# Mutating a minibinder against a bacterial DUF5615 protein

The target is a bacterial DUF5615 domain-containing protein, possibly one domain of it: MKKILLDENLPKQLKRYFSAKFEVTSVPDLGWQSKKNGELLTALDEAGIDYLLTADKNLRYQQNLEKFNVKIIVLLTFDNRLKNLIAKINEIENKIKEANKSDKIIEIDLRRK

The starting binder has 63 residues: QLSLEEAEKAFIELYKYARRERKERKKNGGSEKEIKYYAKLVRIFAAALFAIAAKMRKEAKKQ

Folding the sequences together gives this model.
């Protein structure tokens, strides 16, 4: 069962809409809101978290990702409000399952019509 | 007799405690045994937090 952490820039209620195939929680639920990127990545690995799901496009350029086991899933979207993301939850899960296991950055482009 | 919410809050505090103790021992020249002990606790408490959050998610979906 894969573990997903929702970054602060995503609505934490989204965790309730993932299928039972995933264990999902959020940065605020763990009390990790103040962690900087390197500290956050370390904490993710310590907790055995498989994916960090984020809307922050700049995390695609995070250096030294190869030394961490966690993978960064970047949602490319015009609208990251809960209602919009819920409507696309099945697409998000399918893209995670289809992703190349060797990739550290997984981009999910939700910006289509 | 702890609810899932009470257990979550307890493990958040235990996680913070274990991380703080590991950091202080690294900073102040603590033994390798002490540092490894608290690193192990950090992993245990973080894994427990994740499991609790996943269980709470399932219970919320029933409503």
């Amino acid at each position: 069962m894969k573990k997903i952490l929702l970054d602060e820039n995503l609505p934490k209620q989204l965790k309730r809409y993932f299928s039972a195939k995933f264990e999902v929680t959020s940065v605020p639920d763990l009390g990790w809101q103040s962690k900087k990127n390197g500290e956050l990545l370390t904490a993710l690995d310590e907790a055995g978290i498989d994916y960090l799901l984020t809307a922050d496009k700049n995390l695609r350029y995070q250096q030294n990702l190869e030394k961490f086991n966690v993978k960064i899933i970047v949602l490319l979207t015009f609208d990251n409000r809960l209602k919009n993301l819920i409507a696309k939850i099945n697409e998000i899960e399918n893209k995670i399952k289809e992703a190349n296991k060797s990739d550290k950055i997984i981009e999910i482009d939700l910006r289509r019509k | 007799q702890l609810s899932l919410e009470e257990a979550e809050k307890a493990f958040i505090e235990l996680y913070k405690y274990a991380r703080r103790e590991r950091k202080e021992r690294k900073k102040n020249g603590g033994s390798e045994k002490e540092i490894k002990y608290y690193a192990k606790l950090v992993r245990i408490f973080a894994a427990a937090l994740f499991a609790i959050a996943a269980k709470m998610r399932k219970e919320a979906k029933k409503q």

The target site combines strands (K3 to L5, F22 to T25), helical residues (including K15, R16, L30, E39, E46 and A47) and loop residues (including F18, W32, K35 and I49). Much of it is charged, with hydrophobic side chains interspersed.

All structures and binding effects here come from computation, not experiment. Each round makes one mutation in the template, the best design so far. The first template is the starting binder, which has no reliably predicted position on the target.

## Round 1: A54L

On the matter of A54L, predicted binding suffers. Leucine adds hydrophobic bulk to the binder's second helix, but neither version docks convincingly, so contacts cannot explain the decline. Alanine stays.

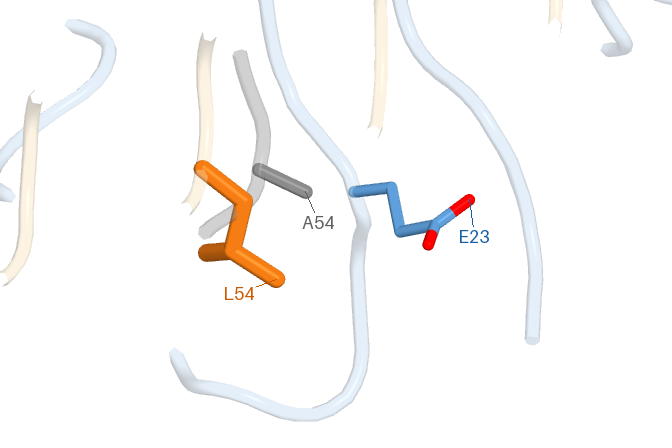
A54L near target E23, with the old side chain in gray, the new one in orange and target residues in blue. Here and below, any dashes link polar atoms that lie close in one sampled model; the text counts only contacts that most of the models share.

## Round 2: Y15W

It would seem that Y15W leaves predicted affinity lower. Tryptophan puts a larger ring on the first helix and removes the tyrosine hydroxyl. With placement uncertain before and after, the cause is unclear. The template keeps tyrosine.

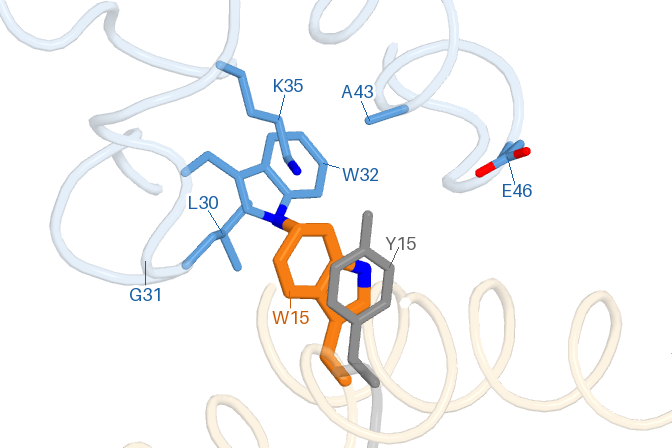
Y15W with target residues including L30, W32 and K35.

## Round 3: F50M

Engineered into the template, F50M loosens modelled binding. A flexible chain replaces a rigid aromatic ring on the second helix, and again there are no trustworthy contacts to compare. Phenylalanine remains.

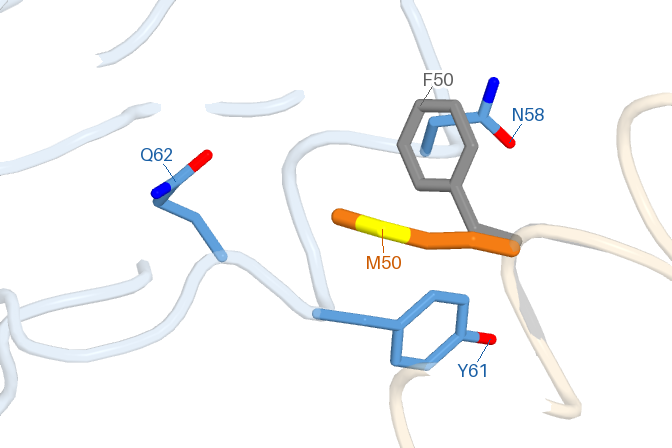
F50M with target N58, Y61 and Q62, the old binder overlaid on the new pose.

## Round 4: A54E

If A54E is made, binding is predicted to be poorer. A negative charge on the second helix does no more than leucine to settle the binder on the target. The starting design is still the template.

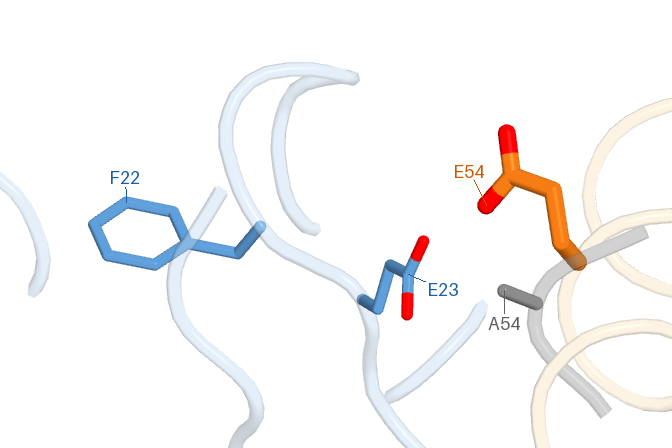
A54E beside target F22 and E23.

## Round 5: E8F

With E8F, predicted binding improves greatly. The binder now takes up a credible pose, with F8 on the first helix resting against target L30. An aromatic ring plausibly suits that leucine better than a carboxylate, and removing the charge may also ease the approach to target D29. F8 enters the template.

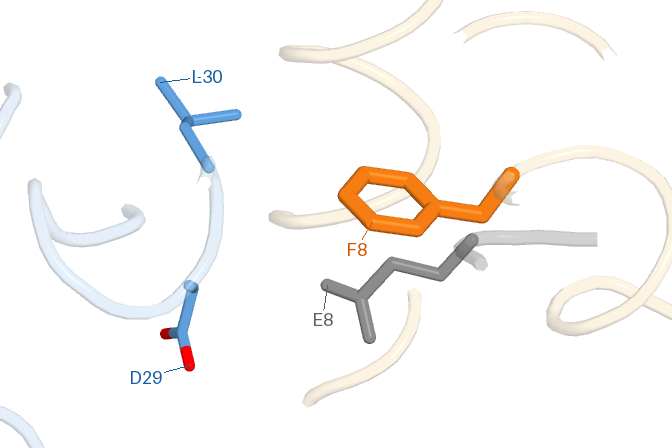
E8F with target D29 and L30.

## Round 6: F50K

F50K appears to leave computed affinity far lower. In the template, F50 lies against target K3, I4, L5, E23, T25 and I49, and with lysine the pose becomes unreliable. This patch of hydrophobic groups and side-chain stems probably favors a broad ring over a charged chain. The mutation is dropped.

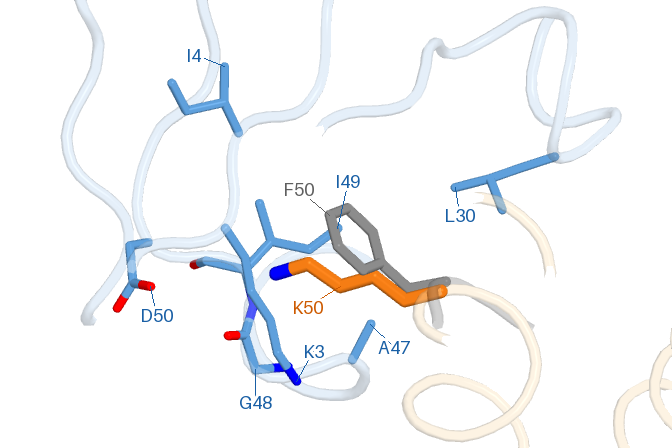
F50K overlaid on the earlier pose, with target residues including K3, I4 and I49.

## Round 7: A54N

Introduced into the template, A54N weakens modelled binding. Both side chains touch target E23, but the binder shifts. Its F8, I12 and R22 gain packing against target D29, L30 and E46, respectively. Meanwhile, binder Y15 loses a hydrogen bond to target K35, R19 a salt bridge to target E39, and A53 its contact with target T25.

The losses seem to outweigh the gains. All three replacements for A54 are larger and fare worse, suggesting that this position suits a small residue. Alanine stays.

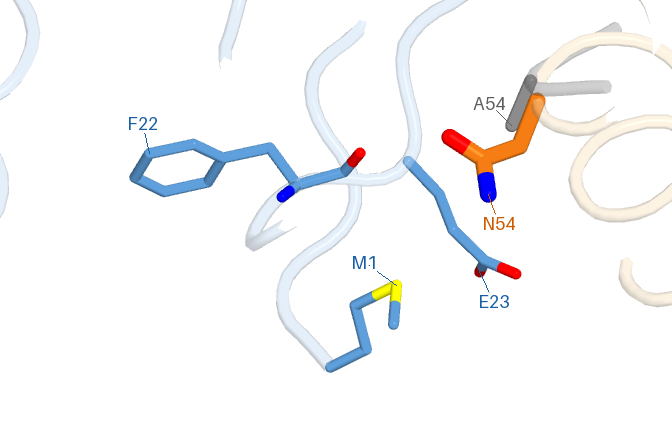
A54N with target M1, F22 and E23, the old binder overlaid on the new pose.

## Round 8: F50L

If F50L is made, binding is expected to be much poorer. The ring's contacts with the target's strands and I49 give way to an uncertain placement. Leucine is hydrophobic, as is methionine, so the ring's size and flat shape probably matter too. F50 is retained.

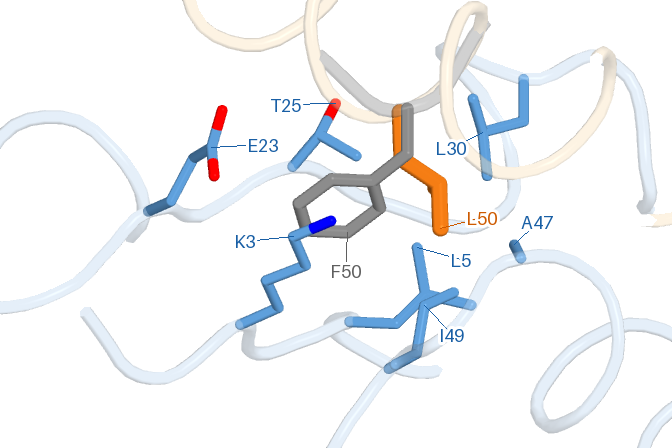
F50L overlaid on the earlier pose, with target residues including L5, T25 and I49.

## Round 9: L49F

As for L49F, predicted binding suffers severely. Binder L49, on the second helix, only grazes target L30, yet phenylalanine leaves the complex without a dependable pose. A light contact need not mean spare room, and the ring may be too bulky. Leucine stays.

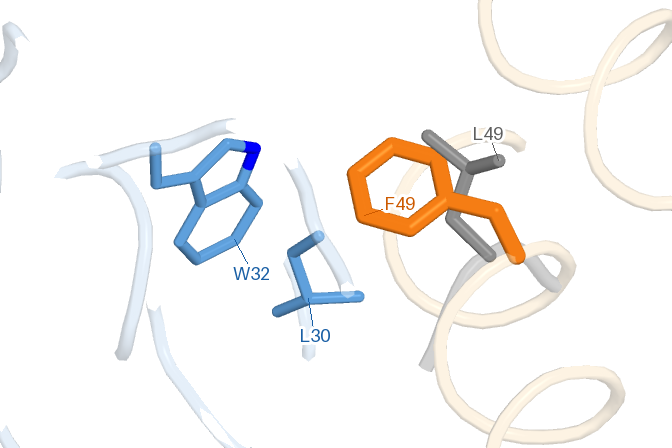
L49F overlaid on the earlier pose, with target L30 and W32.

## Round 10: I52A

It would seem that I52A leaves predicted affinity higher. Neither residue at this second-helix position makes lasting contact with the target, but binder L49 now packs properly against target L30. The benefit is presumably indirect: alanine favors helices, and its smaller size may let neighbors settle. A52 is carried forward.

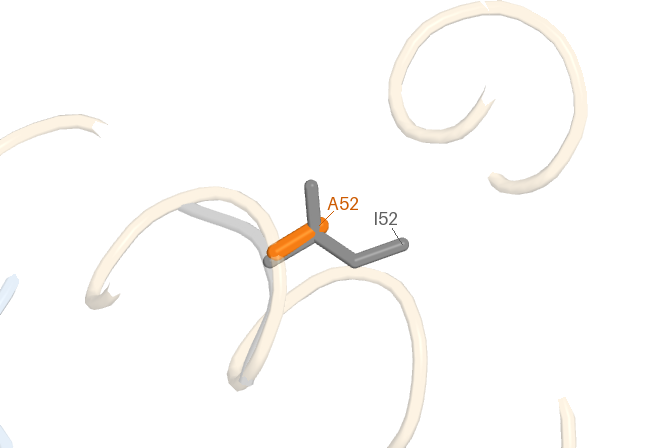
I52A, with no target residue near enough to be drawn.

## Round 11: R43Y

Built into the template, R43Y sharply loosens modelled binding. Arginine on the second helix lies against target E46, whereas the tyrosine variant has no convincing placement. A flexible, positive side chain likely suits this acidic spot better than a neutral ring, even without a salt bridge. R43 remains.

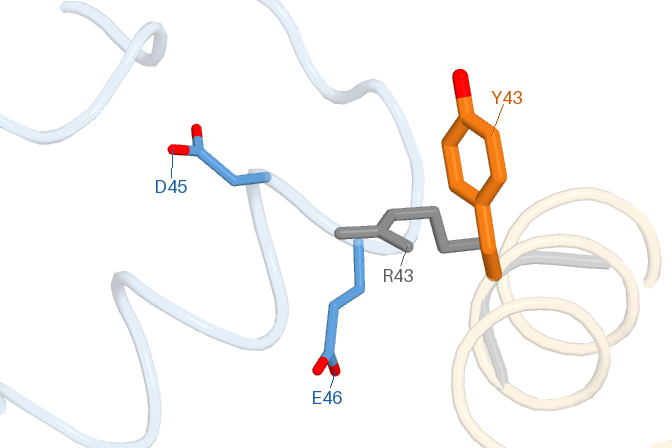
R43Y overlaid on the earlier pose, with target D45 and E46.

## Round 12: L49I

If L49I is made, binding is predicted to be far poorer. Leucine packs against target L30, but its isomer fails to dock reliably. Size cannot be the explanation. Isoleucine branches closer to the backbone, which may spoil the fit or strain the helix. The template is unchanged.

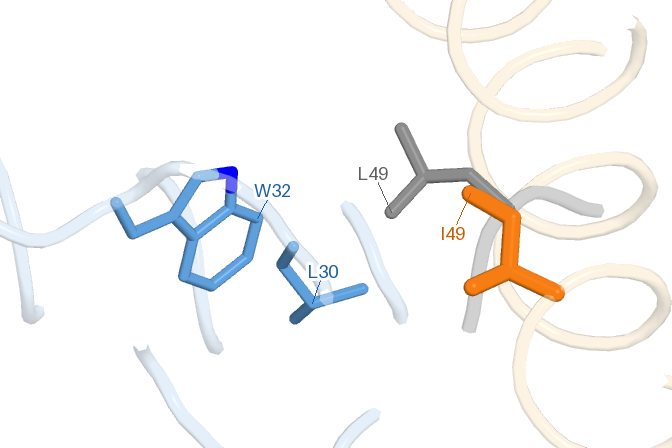
L49I with target L30 and W32.

## Round 13: A47R

On the matter of A47R, predicted binding improves. The binder's alanine, on the second helix, just brushes the target's own A47. Arginine packs against that residue and hydrogen-bonds to the backbone of target E46, although binder A46 loses its contact with that glutamate. Arginine's reach and hydrogen-bond donors probably outweigh the loss. R47 joins the template.

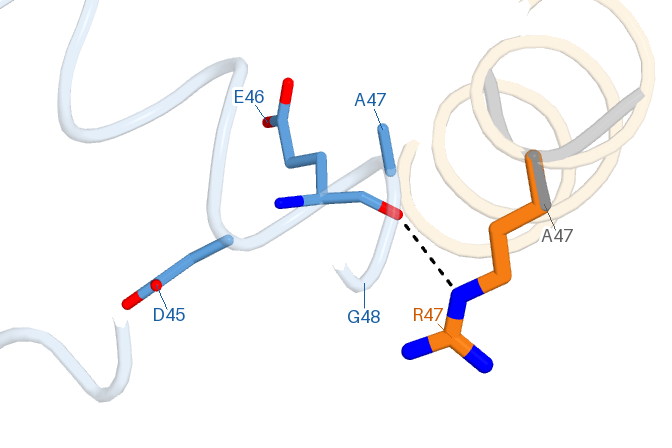
Binder A47R with target D45, E46, A47 and G48.

## Round 14: L49G

L49G seems to leave computed affinity lower. Glycine barely reaches target L30, where leucine packs against it. Binder F8, which is not packed against L30 in the current template, picks up that contact, apparently without making up the difference. With a larger, an isomeric and a smaller replacement all faring worse, leucine's particular shape seems to matter. It stays.

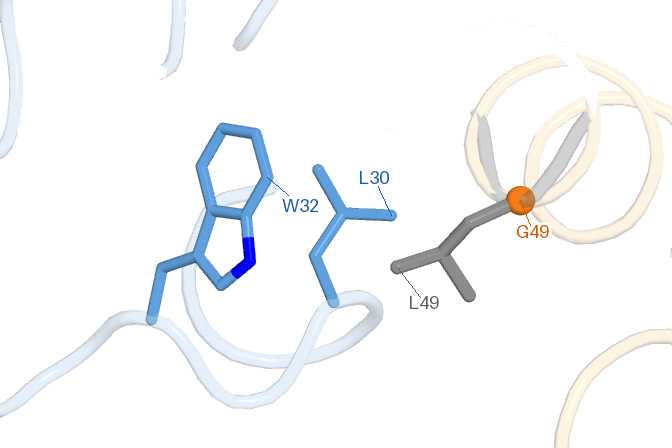
L49G beside target L30 and W32.

## Round 15: V42Y

Engineered into the template, V42Y greatly loosens modelled binding. Valine on the second helix rests against target E46, and tyrosine makes the pose unreliable. As at binder position 43, a large ring may fit poorly beside this glutamate. Valine is kept.

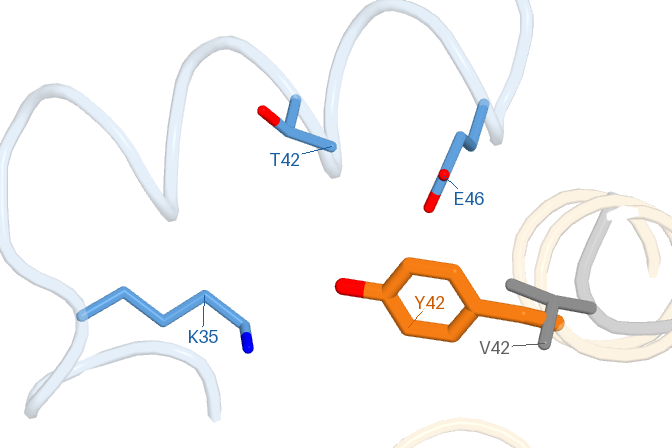
V42Y with target K35, T42 and E46.

## Round 16: R57N

If R57N is made, binding is expected to be better. Arginine, late in the second helix, has no persistent target contact. Asparagine hydrogen-bonds to the backbone of target K15 and V24, packs against K15 and forms a hydrogen bond with target R16. Binder Y15 and K61 also gain packing against target K35 and R16, respectively.

A short, neutral amide can both donate and accept hydrogen bonds, and it probably avoids repulsion from this basic patch. N57 is adopted.

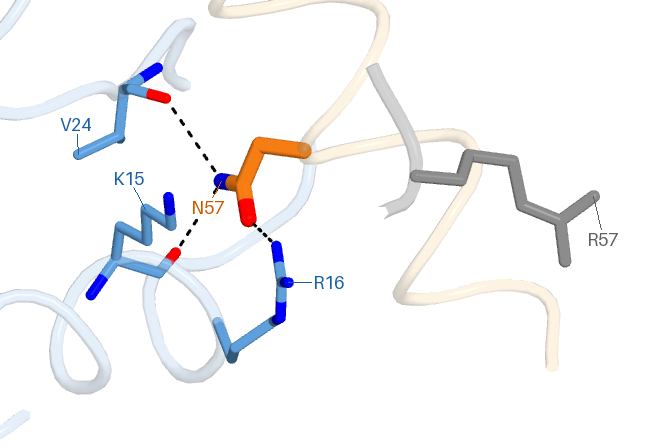
R57N with target K15, R16 and V24, the old binder overlaid on the new pose.

## The resulting design

The best design carries E8F, A47R, I52A and R57N: QLSLEEAFKAFIELYKYARRERKERKKNGGSEKEIKYYAKLVRIFARALFAAAAKMNKEAKKQ

Its predicted binding is far better than that of the starting binder, and its interface is modelled with confidence.

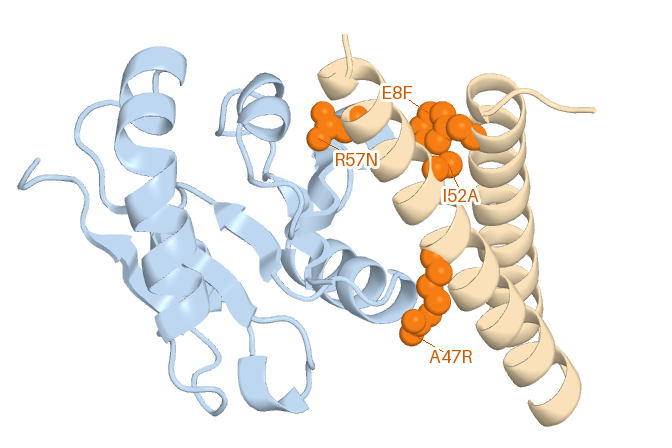
The final complex, with the target in pale blue, the binder in pale orange and the changed side chains as orange spheres.

## What this target wants from a binder

The predictions favor a second helix anchored by phenylalanine at binder position 50, spanning the target's strands and I49. Beside it, they favor leucine at 49 against target L30, and alanines at 53 and 54 against target T25 and E23, though 53 is untested.

Polar groups flank this center. Around target E46, the models favor compact V42 and arginines at 43 and 47, with binder A46 packing there again and R22 forming a salt bridge. Near target K15 and R16, they favor a neutral amide at 57, supported by binder K61, which also hydrogen-bonds to the backbone of target F18.

On the first helix, Y15 packs against target W32 and K35 and hydrogen-bonds to the latter. Binder R19 pairs with target E39, despite lying near the like charge of K35. The predictions also favor F8 and A52, although neither is among the final contacts.

The changes to avoid, by these predictions, are removing the ring at 50, reshaping L49, enlarging A54, and placing tyrosine at 42 or 43. Tryptophan at 15 is also disfavored, though that comparison lacks a reliable pose.